# Side-chain changes in a minibinder against a prolyl isomerase

The target was the peptidyl-prolyl cis-trans isomerase from Pseudobacteriovorax antillogorgiicola.

Target sequence: MIVAGKIVSIAYQVRSEDGQVIDASSHEDPWVFTHGDGQMVKGVERALLGHEVGDKLDLVLAPEDAYGERDPDLTSYVSKTQFSQIDLLEPGTPVFTDVDDQRVLVTVKEVKEDKVLLDMNHPLAGQTLQFSVEVLSVREPSK

Starting binder: QRRFEVFPATPQTPEERAEYRANMLPDPSPVRAGLREERRRRGPPADNDPEFLRAYARLMRRALQ

Predicted starting complex, target first:
Amino acid sequence: MIVAGKIVSIAYQVRSEDGQVIDASSHEDPWVFTHGDGQMVKGVERALLGHEVGDKLDLVLAPEDAYGERDPDLTSYVSKTQFSQIDLLEPGTPVFTDVDDQRVLVTVKEVKEDKVLLDMNHPLAGQTLQFSVEVLSVREPSK
Amino acid sequence: QRRFEVFPATPQTPEERAEYRANMLPDPSPVRAGLREERRRRGPPADNDPEFLRAYARLMRRALQ
């Protein structure tokens, strides 16, 4: 039974409001997390409480229970000269770079004549999402 | 300087898959809150200002632990 602190393994599917699949896992490649550590969105963690191995949940989560509302202030301009594949950039394109030995992934918001607006909001911020979740395992944290 | 590269629309390797999920599945609230605080402390970032991106990297490192 899932309670805070248990190590939970799930298979999942995330869909947009209109039903388009955004991401899915196979049972052979589950998402594994400690319940309550923020490794899954609040709406899913809350819905999982009290569930057991083999349970399947279908959820519709508003932004406040998923990836939050967009904050337009969490953006930054960088010169086009910092991009290796400028021809491929359009709004929504994910790009990455290494900063102080940490790989970061950001989304292109706008492409202007000489610069690109990068968006550090979660790519799914502001969206109502459909989650399908199956509980594959529940175990105690190791000591 | 830093170069931005397009991330594959579909992860092709186990490493790309793991990176995708580590950025996409966790609750972004702590990172979002930290970025809002950085923005409040420093004001709007100038074009090509590395400090906002550095703050993002620090917050992601913490979240990915």

All structures and binding outcomes here were computed predictions, not measurements.

## Helix 1 and the N-terminal loop

Step 1 changed the binder's methionine 24 to phenylalanine and proline 26 to phenylalanine, around the end of helix 1. The methionine had rested on target His122, Pro123 and Leu124, the proline on target Trp31 and Gln39. The calculation disfavored the pair, so the starting design remained the reference. Both rings met target His122, while the Pro123 contact and the proline's partners were lost, suggesting a poor fit for the added bulk.

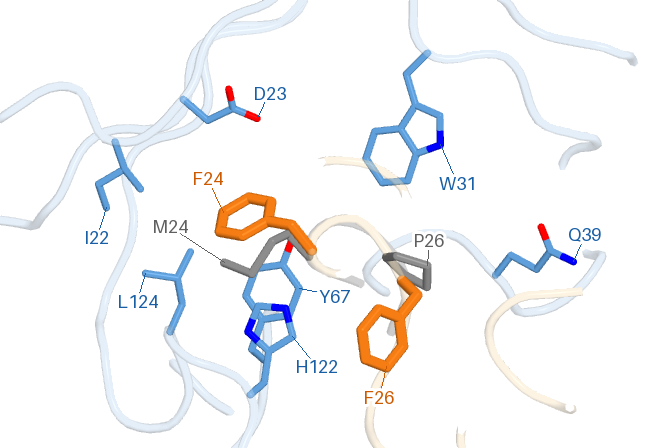
Methionine 24 and proline 26 to phenylalanine, with old side chains gray, new ones orange, and target residues, including Trp31 and His122, blue. Each close-up shows one of several predicted models, with close polar atoms joined by dashes; the discussion ignores those that don't recur across predictions.

Step 2 changed tyrosine 20 to arginine, asparagine 23 to leucine and, in helix 3, proline 50 to valine. The first two had touched target Asp23 and Leu105 respectively; the proline had no steady partner. This set was favored and became the reference. The arginine formed a salt bridge with target Asp23, the valine reached target Val78 and Gln82, and the leucine made only glancing contacts. Charge pairing and added packing may both have helped.

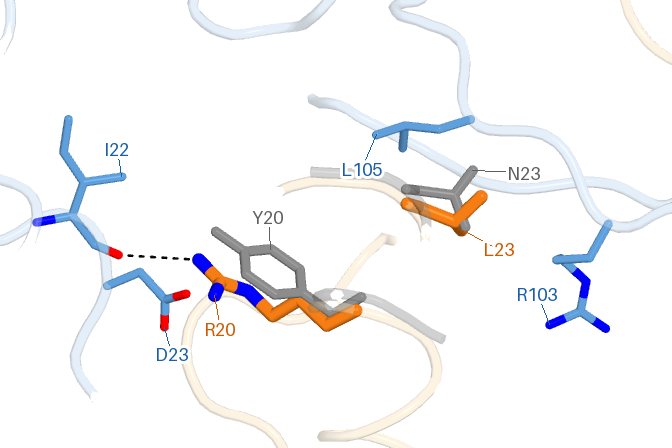
Asparagine 23 to leucine and tyrosine 20 to arginine, with target Asp23, Arg103 and Leu105.

Step 3 changed phenylalanine 4 to lysine and alanine 22 to valine. The ring, in the N-terminal loop, had occupied a largely hydrophobic patch including target Phe83, Val95 and Leu118; the alanine had grazed target Trp31. The calculation was indifferent, and neither change was kept. The lysine hydrogen-bonded to target Gln82 and Ser84 and the valine settled against Trp31, perhaps offsetting the lost ring.

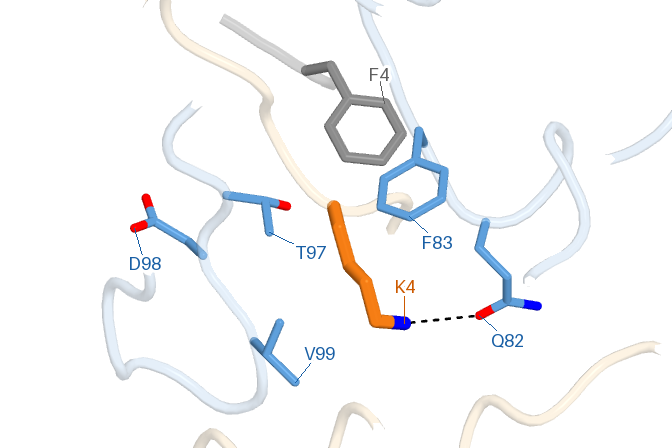
Phenylalanine 4 to lysine near target Gln82 and Phe83, with the old binder laid onto the new pose.

Step 4 changed arginine 3 to histidine, leucine 23 to tyrosine and leucine 35 to phenylalanine. The first two had only brushed the target, whereas binder Leu35, in helix 2, lay against target Leu74. The result was strongly disfavored. The histidine's backbone bonded to target Thr97, the tyrosine met target Leu105, and the phenylalanine added target Met120. However, binder Phe52 lost target Leu74, so the new ring may have crowded it out.

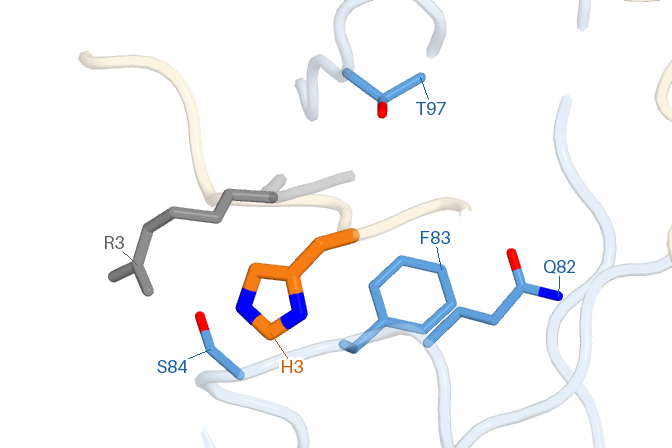
Arginine 3 to histidine near target Ser84 and Thr97, with the old binder laid onto the new pose.

Step 5 changed arginine 21 to leucine, alanine 22 to isoleucine and arginine 61 to glutamate. Binder Arg21 had touched target Tyr12 and Trp31, paired with Asp29 and bonded to the Asp29 and Pro30 backbone. The alanine had skimmed target Trp31, and binder Arg61 had engaged target Asp100 and Gln102. The calculation heavily disfavored this set. The leucine kept only the aromatic neighbors, the isoleucine found no lasting partner, and the glutamate retained just Gln102. Lost polar bonds were a plausible cause.

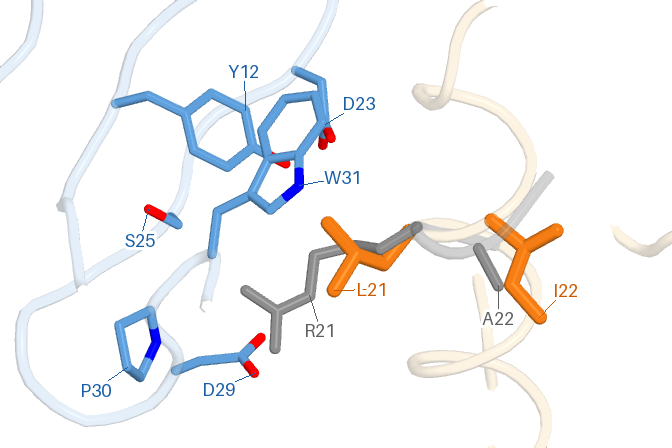
Arginine 21 to leucine and alanine 22 to isoleucine, with target Tyr12, Asp29 and Trp31.

Step 6 changed three loop residues: glutamine 1 to serine, arginine 3 to serine and aspartate 47 to isoleucine. Only the aspartate had made a firm contact, a salt bridge to target Lys115. The variant was neither favored nor disfavored, and the reference stayed. The serines picked up target Phe83 and Thr97 while the bridge disappeared, so that bridge seemed dispensable or easily offset.

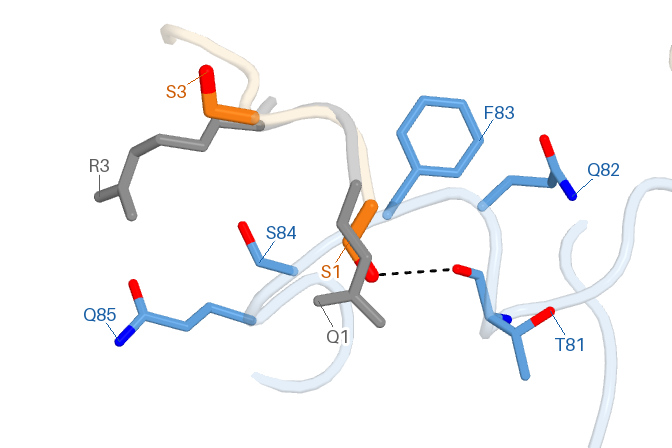
Arginine 3 and glutamine 1 to serine, with target Gln82, Phe83 and Ser84.

## The helices and the surface around target Leu74

Step 7 changed arginine 21 to asparagine, proline 26 to histidine and phenylalanine 52 to alanine. The arginine had held target Asp29, the proline had touched target Gln39, and the helix 3 ring had covered target Leu74, Ser76 and Met120. These were disfavored by a wide margin. The asparagine bonded to target Tyr12 instead, the histidine stayed on Gln39, and the alanine reached only Met120. Both shortened side chains probably contributed.

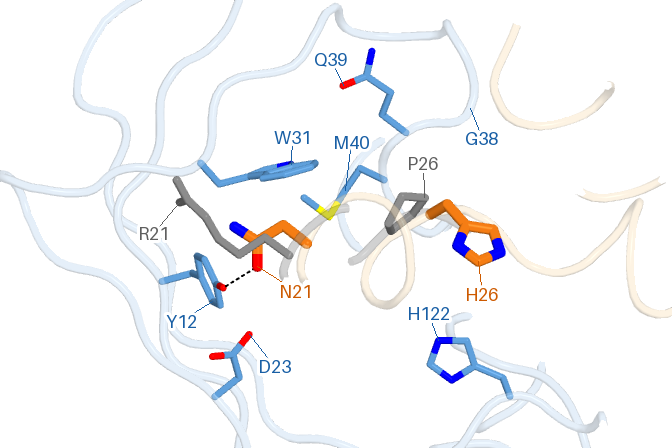
Arginine 21 to asparagine and proline 26 to histidine, with target Tyr12, Trp31 and Gln39.

Step 8 changed glutamate 19 to arginine and leucine 35 to alanine. The glutamate had paired with target Arg103, and the leucine had leaned on target Leu74. The calculation strongly disfavored the combination. The new arginine put like charges together, and the alanine still touched Leu74 but offered less hydrophobic surface. Either could have been costly.

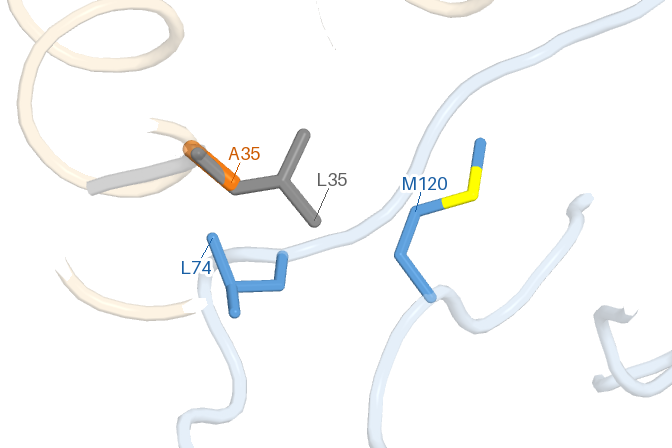
Leucine 35 to alanine, with target Leu74 and Met120.

Step 9 changed glutamate 19 to lysine and arginine 32 to lysine; the old residues had bound target Arg103 and the target Glu69 backbone, respectively. The calculation showed no preference, leaving the reference in place. Binder Lys32 preserved its hydrogen bond, while Lys19 had no stable contact. Losing the Arg103 bridge was therefore unlikely to explain step 8 by itself.

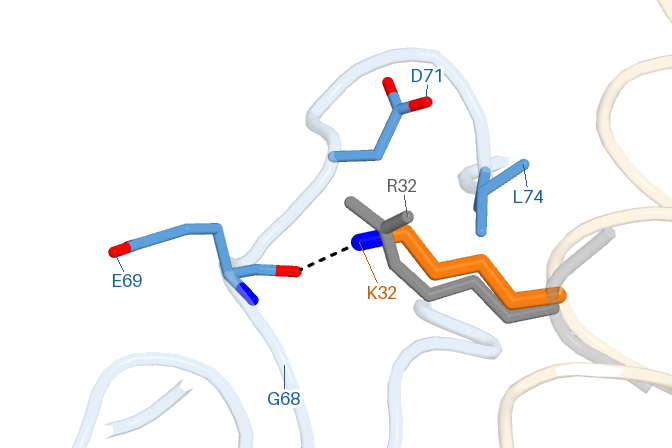
Arginine 32 to lysine, with target Glu69 and Asp71.

Step 10 changed valine 6 to phenylalanine and arginine 54 to glutamine. The valine had sat loosely near target Leu89 and Val95, and the arginine had formed a salt bridge with target Asp100. This came out about level and was not kept. The ring nestled among target Phe83, Leu89, Val95, Thr97 and Val106, and the glutamine hydrogen-bonded to Asp100. The contacts did not explain why the extra packing brought no gain.

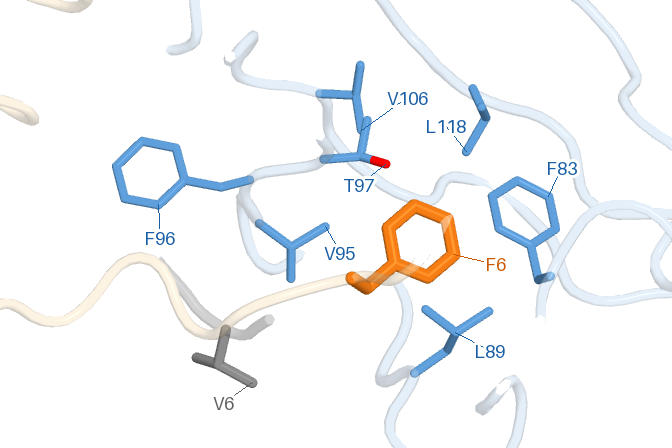
Valine 6 to phenylalanine near target Phe83, Leu89 and Val95, with the old binder laid onto the new pose.

Step 11 changed arginine 20 to lysine, leucine 35 to asparagine and phenylalanine 52 to methionine. The arginine had paired with target Asp23, and the other two had shared target Leu74. The set was sharply disfavored. The binder could not be placed reliably, so no new contacts could be read; a weakened hydrophobic cluster around Leu74 was one possible reason.

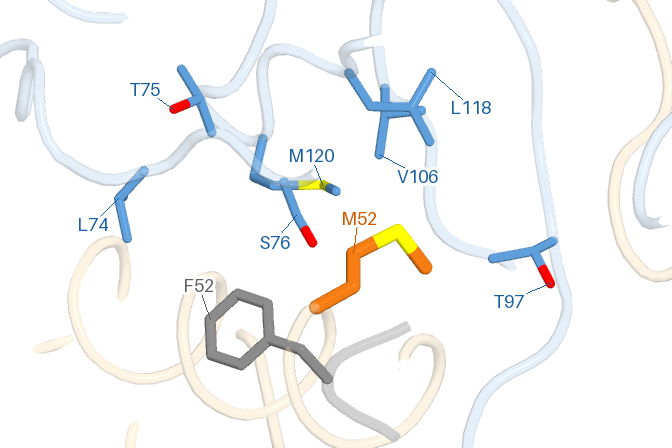
Phenylalanine 52 to methionine, with target Leu74, Ser76 and Met120.

## The loops along the target's strands

Step 12 changed glutamate 5 to proline and aspartate 47 to glutamate. Binder Glu5 had paired backbone to backbone with target Phe96, and Asp47 had bridged to target Lys115. The calculation favored this pair, and both changes entered the reference. The proline bonded through its backbone to target Thr97 and Asp98, while binder Arg2, Pro8 and Ala9 gained target Asp101, Leu88 and Val95. Binder Glu47 made little contact. Proline's rigidity may have steadied a new alignment of the loop, although it was never tested alone.

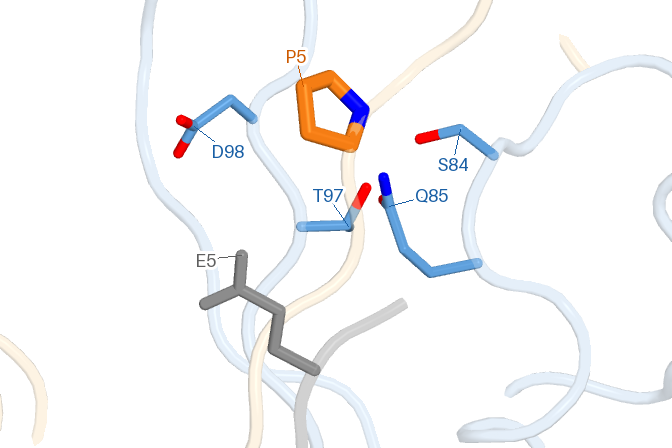
Glutamate 5 to proline near target Thr97 and Asp98, with the old binder laid onto the new pose.

## Around target Trp31, Lys42 and Val104

Step 13 changed proline 8 to alanine, arginine 21 to glutamate and arginine 36 to phenylalanine. The proline had touched target Leu88, and the arginines had paired with target Asp29 and Asp71. This variant was heavily disfavored, and its position on the target was too uncertain to interpret. Removing partners for both aspartates, and offering one an acid instead, probably hurt.

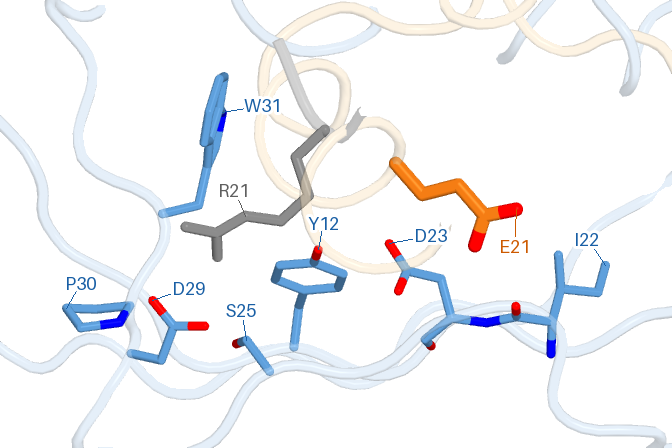
Arginine 21 to glutamate near target Asp29 and Trp31, with the variant laid onto the earlier design's pose.

Step 14 changed arginine 21 to tyrosine and tyrosine 56 to lysine. The arginine had engaged target Asp29, Pro30 and Trp31. Binder Tyr56, in helix 3, had lain on target Val104, Val106 and Met120 and bonded to the Leu105 backbone. The calculation disfavored the pair strongly. The binder shifted, its Tyr21 merely grazing target Ile22. The lysine made hydrogen bonds to the target backbone but packed only against Val104, suggesting that both sites had loosened.

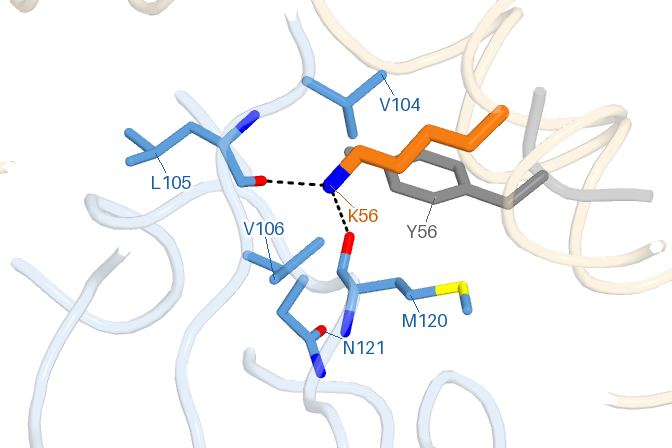
Tyrosine 56 to lysine, with target Val104, Leu105 and Met120.

Step 15 changed leucine 25 to glycine and tyrosine 56 to phenylalanine. The leucine had sat among target Tyr12, Trp31 and Met40, and the tyrosine along the target's Val104 strand. The calculation disfavored them. Glycine kept a backbone bond to target Tyr67 but lost the packing, whereas phenylalanine kept its packing but lost the bond to target Leu105. Either loss, or glycine's flexibility in a helix, could have mattered.

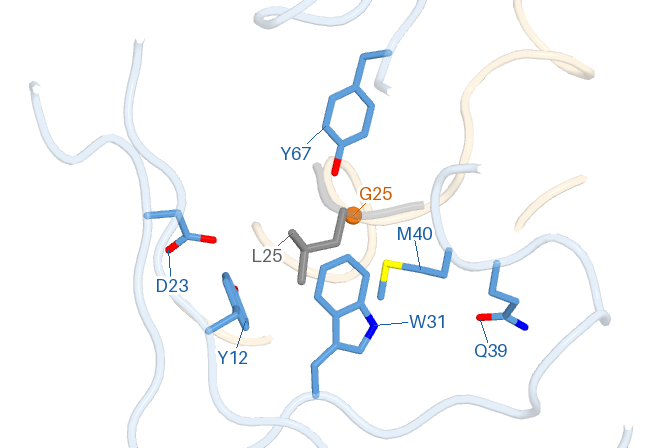
Leucine 25 to glycine, with target Tyr12, Trp31 and Met40.

Step 16 changed arginine 3 to glutamate, arginine 21 to lysine and aspartate 27 to glutamate. On the target, the first had touched Gln82 and Phe83, the second Asp29 through Trp31, and the third Gly38 and Lys42. The trio was strongly disfavored. Both glutamates lost the old partners. The lysine kept the salt bridge and Trp31 but not the backbone bonds, hinting that geometry mattered as well as charge.

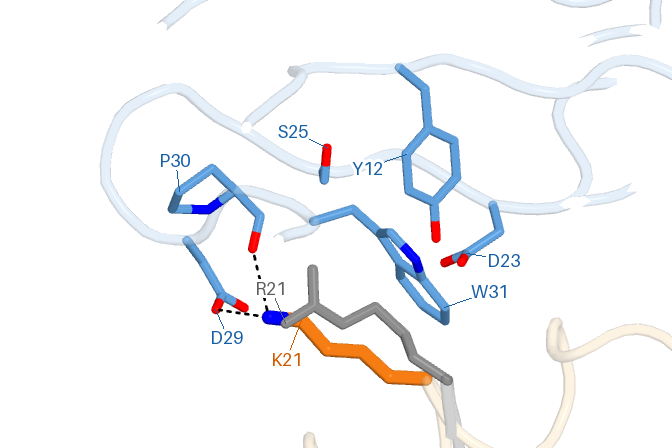
Arginine 21 to lysine, with target Asp29, Pro30 and Trp31.

Step 17 changed aspartate 27 to isoleucine and aspartate 49 to isoleucine, both in loops. The former had bonded to target Gly38 and Lys42, the latter to target Ser76 and Tyr77. The calculation disfavored this by a large margin. In a shifted pose, binder Ile27 met target His122, and Ile49 met target Val78, Leu118 and Met120. Greasy contacts apparently could not replace the polar bonds positioning these loops.

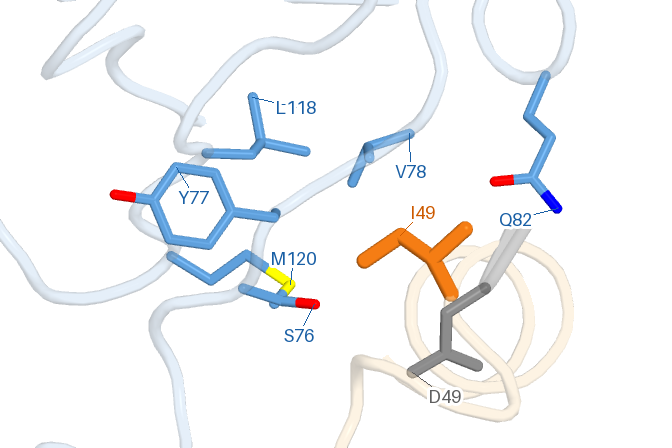
Aspartate 49 to isoleucine, with target Ser76, Tyr77 and Val78.

Step 18 changed valine 6 to alanine, alanine 9 to leucine and tyrosine 56 to tryptophan. On the target, the valine had touched Phe83, Leu88, Leu89 and Val95, the alanine Pro94 and Val95, and the tyrosine the Val104 strand. The set was disfavored. Binder Ala6 retained only target Leu88, Leu9 lay on target Pro94 and Phe96, and the tryptophan packed without bonding to target Leu105. Thinner loop packing or the missing bond may have been responsible.

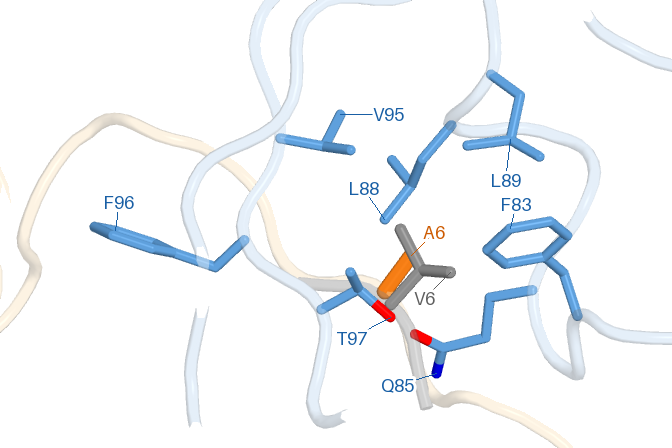
Valine 6 to alanine, with target Phe83, Leu88 and Val95.

## The whole interface

The best design came from step 12. It carried glutamate 5 to proline, tyrosine 20 to arginine, asparagine 23 to leucine, aspartate 47 to glutamate and proline 50 to valine.

Final binder: QRRFPVFPATPQTPEERAERRALMLPDPSPVRAGLREERRRRGPPAENDVEFLRAYARLMRRALQ

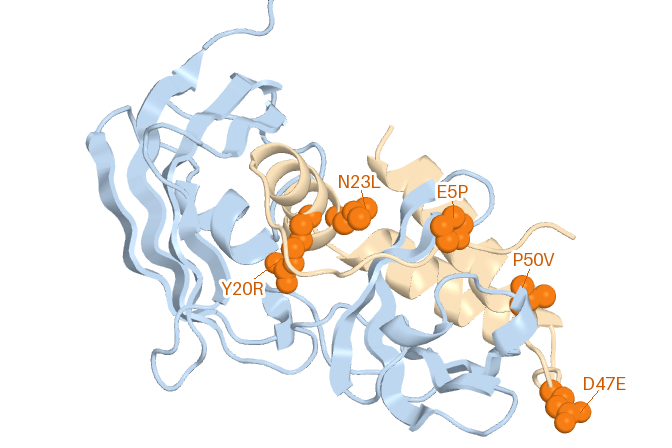
The final complex, with the target pale blue, the binder pale orange, and side chains differing from the start as orange spheres.

Because changes always came in groups, each position's role remained an inference. The predictions favored binder Arg21 against target Asp29 and Pro30, Asp27 against target Gly38 and Lys42, and Asp49 beside target Ser76. They also favored hydrophobic packing from binder Met24 near target Pro123, Leu25 near target Trp31, and Leu35 with Phe52 over target Leu74. At binder position 56, tyrosine supplied both ring packing and a hydrogen bond.

The favored sets included binder Pro5, Val50 and Arg20, although that arginine ended up against target Phe96 rather than Asp23. Salt bridges from binder positions 19, 47 and 54 appeared negotiable. The predictions argued against replacing binder Arg21 or Asp27, even with the same charge, putting an aromatic ring in place of Pro26, or altering the size or polarity of Leu35, Phe52 and Tyr56.